Engineer: The target is the Bacillaceae anti-sigma B factor antagonist, or stage II sporulation protein AA.

Target sequence: MIAFSIKAISEQEAVICLDGDLDIDSTEVVEENILPEMESYSQITFDFSKVPFVDSSGMGLLLNIVHALHDQHKSIKIINVNEDVQIVFDLLQIPEIIGEDIFL

Starting minibinder: SIIKEILRKLLRRFLERAKNVPEEEFDEFQEEQLEEAEEIVEEDEDLSEEEKEKVKRNARIIFRFFFEKAGFESFKDFIDYLQYRWKKLFQ

In silico complex, binder last:
């Protein structure tokens, strides 16, 4: 099960450090714990430095997260994606689906 | 990298074959494609054993992502997206 921590940068900006695999088992944590905590922030950065692995279900969950937050007119960034995960992101053209400017 | 290029070739092969597969056959099609991709990788004489395992793992992720319909609500929309993405990916 994925864990997370929140580093508030300001009243409007937070960094969410994800810790663990992003997969089907992460869905409940993301939807019931992570996303509700994001309601008060307008600028959100997901830090993937402690995410070693993202499977196909995790990729879909990420797309849903970004879509949901964009519908709320929030700014999203993703940082520190490891090389193995980045290869899959690139081949699936995830940046083209959700925005190349999201990835730093 | 050689890993990325092999994955690109496997994805191209998958996407080209997927465009004509009926929805009711897609689950079996995906499993067949994963098995064939793993066989192709295992027989590659230029990859180390570590590289083969990485390619097979990532191919499984990539193929299952497309099987899960990438968040599309209908199979037809998913197939149309695959055909559009395939052209952009390999232009």
């Amino acid at each position: 099960m994925i864990a997370f921590s929140i580093k508030a940068i300001s009243e409007q900006e937070a960094v969410i450090c994800l810790d663990g695999d992003l997969d089907i088992d992460s869905t409940e944590v993301v939807e019931e714990n992570i996303l509700p905590e994001m309601e008060s922030y307008s600028q959100i950065t997901f830090d993937f430095s402690k995410v070693p692995f993202v499977d196909s279900s995790g990729m879909g969950l990420l797309l849903n997260i970004v879509h949901a937050l964009h519908d709320q007119h929030k700014s999203i960034k993703i940082i520190n994606v490891n090389e193995d995960v980045q290869i899959v992101f690139d081949l699936l053209q995830i940046p083209e689906i959700i925005g190349e400017d999201i990835f730093l | 990298s050689i890993i990325k290029e092999i994955l690109r070739k496997l994805l191209r092969r998958f996407l080209e074959r997927a465009k004509n597969v009926p929805e009711e056959e897609f689950d079996e099609f995906q499993e067949e494609q994963l098995e064939e991709a793993e066989e192709i990788v295992e027989e590659d004489e230029d990859l180390s054993e570590e590289e083969k395992e990485k390619v097979k793992r990532n191919a499984r992720i990539i193929f299952r992502f497309f099987f899960e319909k990438a968040g599309f609500e209908s199979f037809k929309d998913f197939i149309d997206y695959l055909q559009y993405r395939w052209k952009k990916l390999f232009q």

Analyst: All structures and outcomes here are computed predictions, not measurements.

Engineer: What does swapping I61K and F66Y into the binder do?

Analyst: The mutant ranks worse. Ile61 lies against the target's Phe53 and Asp55, and Phe66 against its Leu92. With these more polar replacements, no reliable pose emerges, and neither swap can be blamed alone.

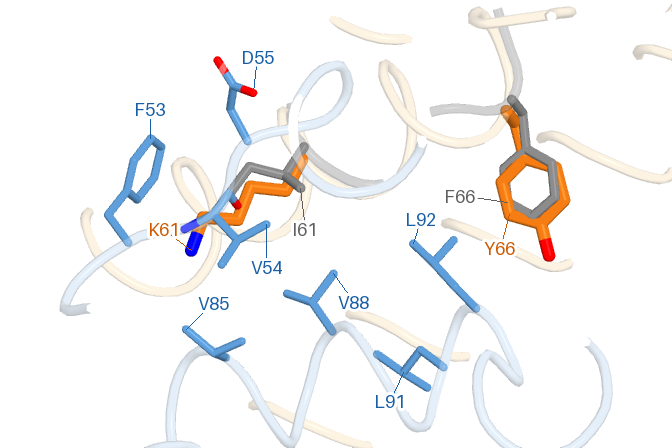
I61K and F66Y overlaid on the parent's pose near target Phe53, Asp55 and Leu92, with old side chains gray, new ones orange and target residues blue. These views use one predicted model apiece and draw its polar contacts as dashes; the text counts only contacts that most of the models share.

Engineer: And F65M alone?

Analyst: It is predicted to weaken binding. Phe65, in the binder's third helix, covers the target's Met59, Leu63 and Leu92. Methionine leaves the pose uncertain, suggesting that this hydrophobic patch prefers a rigid, nonpolar ring.

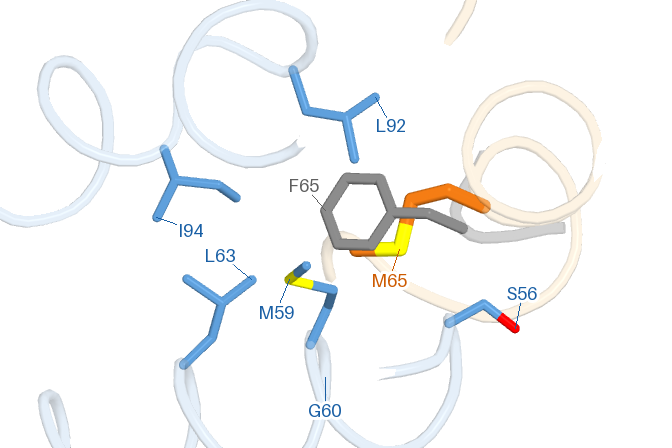
F65M beside target Met59, Leu63 and Leu92.

Engineer: What about L7F with F65Y?

Analyst: That ranks worse, with no dependable pose. Phenylalanine adds bulk where Leu7 meets target Leu91, while tyrosine brings a hydroxyl to Phe65's greasy patch. Either could be responsible.

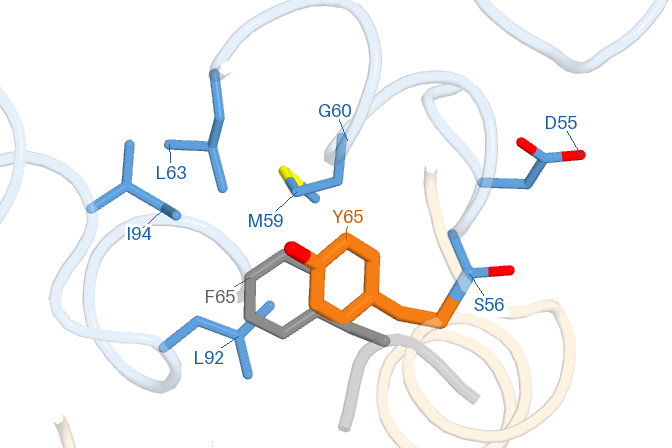
F65Y near target Met59, Leu63 and Leu92.

Engineer: How do K88E and L89R fare?

Analyst: Binding is predicted to weaken. In the binder's fourth helix, Lys88 grazes target Gln93 and Leu89 rests on it. Both swaps alter charge, but the mutant's placement is too uncertain to explain the loss.

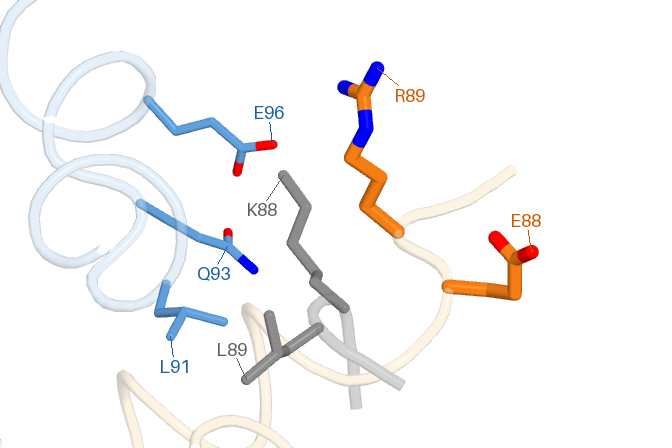
K88E and L89R overlaid on the parent's pose near target Gln93 and Glu96.

Engineer: Take I61Y with R85E.

Analyst: The pair ranks worse and has no trustworthy pose. Tyrosine may crowd Ile61's site by target Phe53 and Asp55, or glutamate may fail to replace Arg85's hydrogen bond to target Gln93.

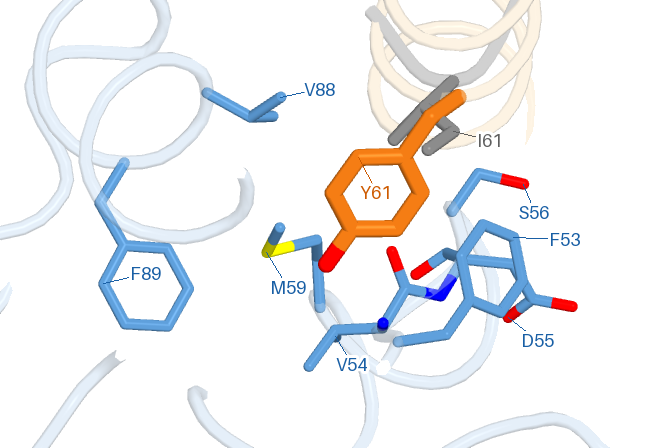
I61Y overlaid on the parent's pose near target Phe53 and Asp55.

Engineer: What happens with L11P and R64L?

Analyst: Predicted binding weakens, and the pose is unresolved. Leu11 only brushes target Leu91, as Arg64 does target Ser56. Proline could disrupt the binder's first helix, though its effect isn't isolated.

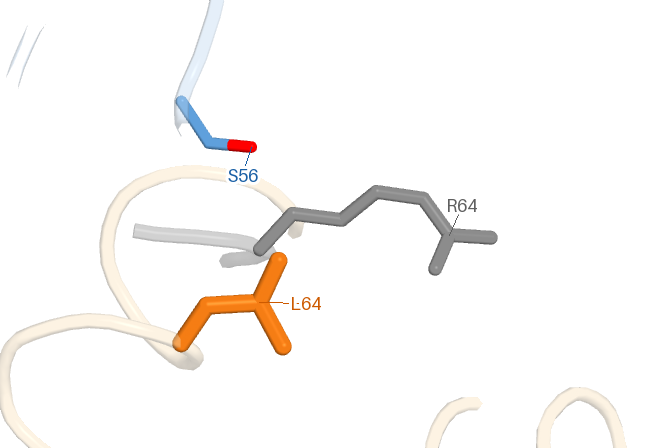
R64L overlaid on the parent's pose near target Ser56.

Engineer: And R8K with R64D?

Analyst: This mutant ranks better and becomes the parent. Lys8 settles against target Leu91, which Arg8 hardly reached, presumably using its hydrocarbon stem. Asp64, like the arginine, just skims target Ser56. The contacts point toward Lys8, but the swaps share the credit.

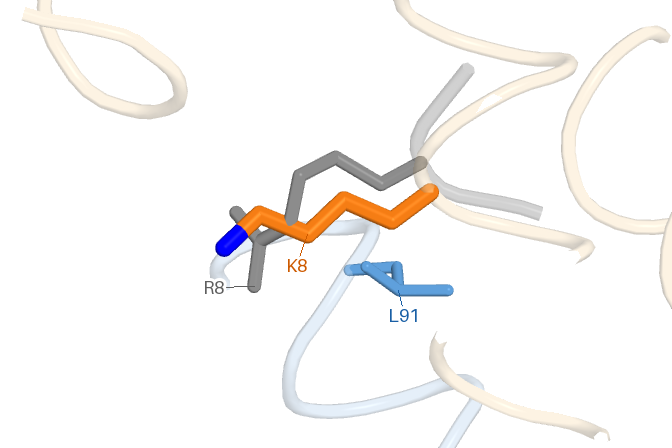
R8K beside target Leu91.

Engineer: From there, what do K8T and D64A do?

Analyst: They are predicted to weaken binding. Thr8 keeps little of lysine's contact with target Leu91, probably because it is shorter. Ala64 stays marginal at target Ser56.

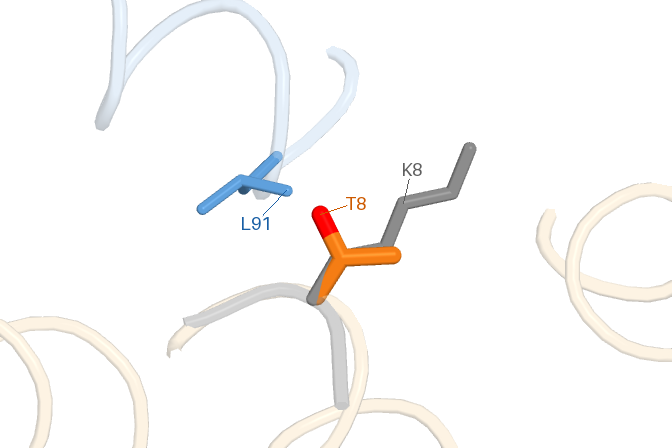
K8T beside target Leu91.

Engineer: How about R57N and N58W?

Analyst: Together they rank worse. Tryptophan extends Asn58's contact with target Val88 to Asp84 and Val85, but Asn57 largely gives up arginine's packing on target Phe53. Binder Phe65 also loses target Ile94. Added contacts, including some from the fourth helix, apparently don't compensate.

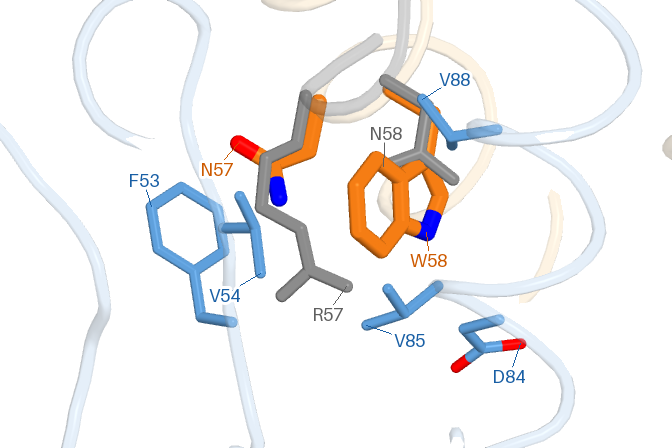
R57N and N58W near target Phe53, Asp84, Val85 and Val88.

Engineer: What of L11I with I61V?

Analyst: The ranking is essentially unchanged, so the parent stays. Ile11 leans more fully on target Leu91. The smaller Val61 keeps target Phe53 and Asp55 but loses Ser56, which gains a hydrogen bond from binder Glu68. These shifts may offset each other.

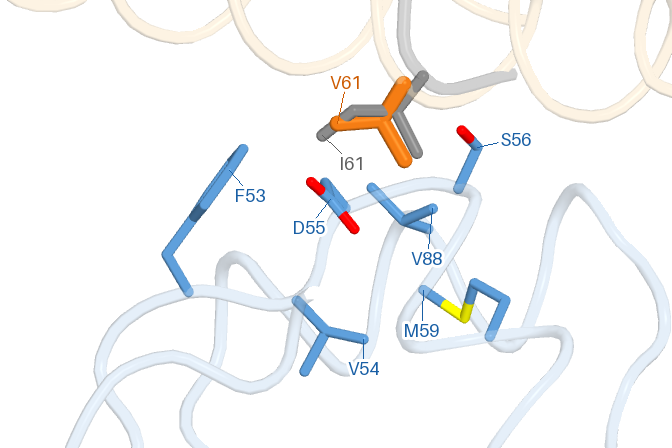
I61V near target Phe53, Asp55 and Ser56.

Engineer: And N58M by itself?

Analyst: It is predicted to strengthen binding and is carried forward. Where asparagine meets only target Val88, methionine also reaches Asp84 and Ile87. A longer, flexible, nonpolar side chain seems to suit this largely hydrophobic face of a target helix.

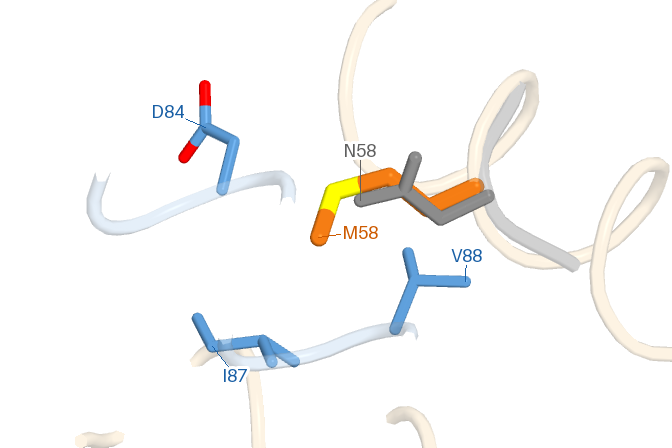
N58M against target Asp84, Ile87 and Val88.

Engineer: What do R12V and I61T give?

Analyst: A better-ranking mutant, which becomes the parent. Thr61 keeps isoleucine's contact with target Asp55 and trades packing on Phe53 for a hydrogen bond to the Val54 backbone. A small hydroxyl-bearing residue plausibly suits this loop. Position 12 has no consistent target contact before or after, but may still contribute.

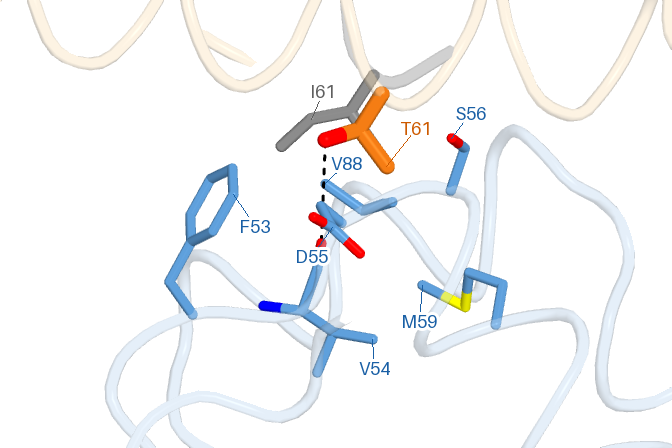
I61T beside target Phe53, Val54 and Asp55.

Engineer: How does L7M do?

Analyst: It ranks far worse. Methionine still lies on target Leu91, but binder Lys8 loses that residue, and binder Arg85 loses its hydrogen bond to the target's Leu92 backbone. Other packing appears, including binder Leu11 on Leu91. Leucine's branched shape may hold the surrounding contacts in place.

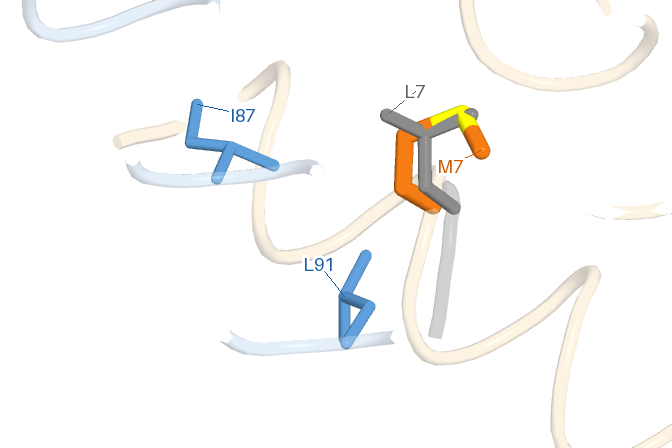
L7M near target Ile87 and Leu91.

Engineer: And K8S with R85K?

Analyst: Weaker binding is predicted. Ser8, like threonine, scarcely reaches target Leu91. Arg85 hydrogen-bonds to the target's Leu92 backbone and Gln93, whereas Lys85 merely grazes Gln93 and Glu96. Either loss could matter, despite new contacts from binder Glu68 and Trp86.

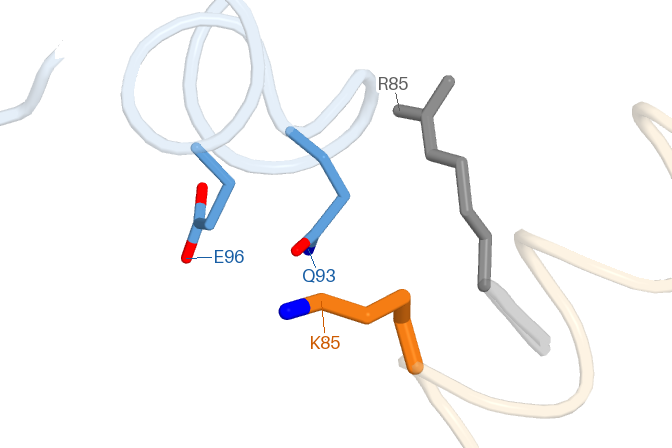
R85K near target Gln93 and Glu96, with the parent overlaid on the mutant's pose.

Engineer: What about R57I?

Analyst: Predicted binding weakens sharply. Isoleucine packs on target Phe53 as arginine does, and binder Leu11 gains target Leu91, so these contacts don't explain the drop. Arginine's reach and positive charge may matter, with target Asp21 nearby.

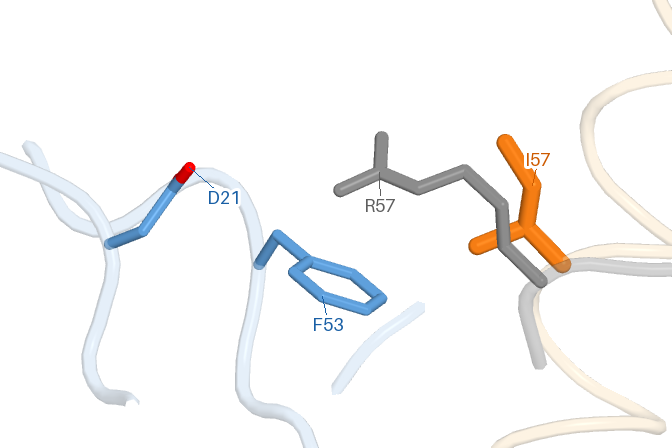
R57I near target Asp21 and Phe53.

Engineer: How does E35K with R85L compare?

Analyst: It ranks about level with the parent and isn't kept. Leu85 replaces arginine's hydrogen bonds with packing on target Leu92 and Gln93. Binder Tyr81 takes over bonding to the Leu92 backbone and binder Tyr84 meets Gln93, which may compensate. Neither residue at 35 steadily touches the target.

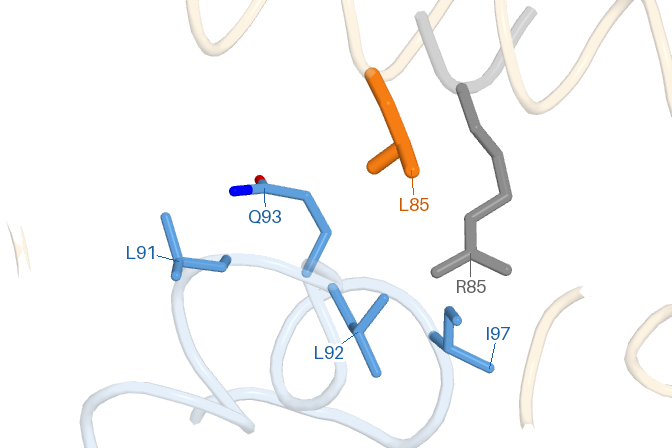
R85L near target Leu92 and Gln93.

Engineer: And K4M with R57Y?

Analyst: That mutant ranks much worse. Met4 keeps target Ile87 and adds Leu91, but forfeits lysine's salt bridge to Asp90. Tyr57 retains target Phe53 without arginine's charge. Binder Arg85 gains a salt bridge to target Glu96 but loses the Leu92 backbone. Removing two positive charges near acidic residues is a plausible cause.

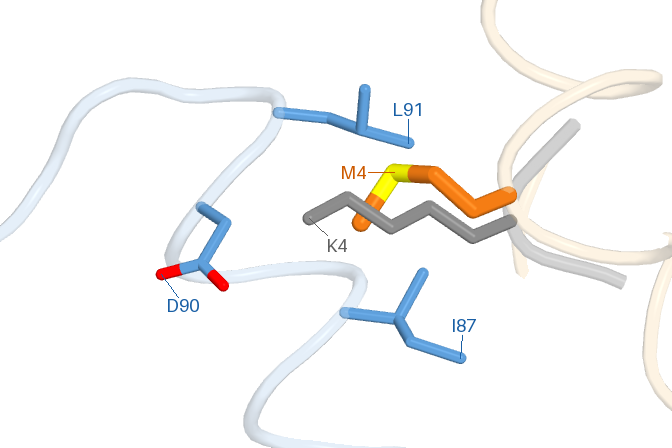
K4M near target Ile87, Asp90 and Leu91.

Engineer: What does E73M do?

Analyst: The swap is predicted to strengthen binding and is kept. Neither side chain at this binder loop position makes lasting target contact, so the effect looks indirect. Elsewhere, binder Leu11 gains packing on target Leu91, Glu68 hydrogen-bonds to target Ser56, and Lys88 forms a backbone hydrogen bond with target Gln93.

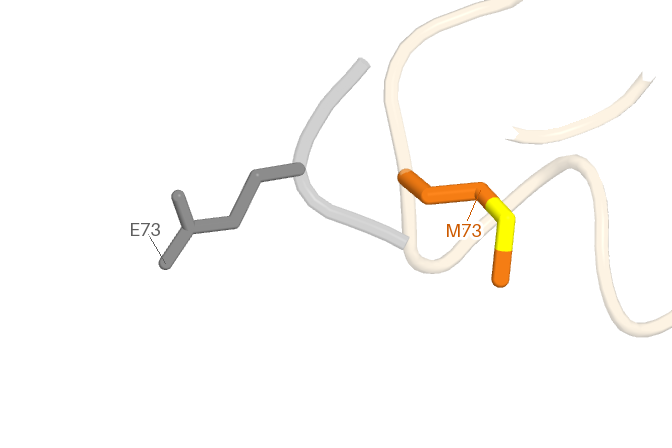
E73M, with no target residue close enough to draw.

Engineer: Which design comes out best overall?

Analyst: That one, carrying R8K, R12V, N58M, I61T, R64D and E73M. It ranks far better than the start, with a confidently predicted interface.

Final sequence: SIIKEILKKLLVRFLERAKNVPEEEFDEFQEEQLEEAEEIVEEDEDLSEEEKEKVKRMARTIFDFFFEKAGFMSFKDFIDYLQYRWKKLFQ

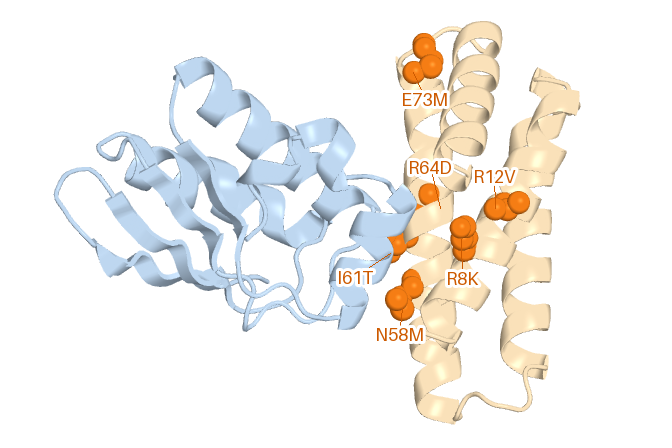
The final complex, with the target pale blue, the binder pale orange and side chains that differ from the start as orange spheres.

Engineer: So what does this target want from a binder?

Analyst: The predictions favor nonpolar cover for its hydrophobic surface. That means binder Phe65 over target Met59, Leu63, Leu92 and Ile94, with Ile62 and Phe66 also on target Leu92. Binder Met58 spans target Ile87 and Val88, while Leu7, Leu11 and the long stem of Lys8 surround target Leu91.

Around that core, they favor positive side chains facing acids: binder Lys4 with target Asp90, Lys54 with target Asp84, and Arg57, which in the final model pairs with target Asp21 while resting on Phe53. Binder Glu68 and Arg85 supply hydrogen bonds to target Ser56 and Gln93, though leucine at 85 seems tolerated. Binder position 61 appears to suit something small, like threonine, although its Val54 hydrogen bond isn't seen in the final model.

The clearest things to avoid are methionine at binder positions 7 or 65 and replacing Arg57. Paired swaps also caution, less firmly, against short residues at 8, large ones at 61 and proline in the first helix.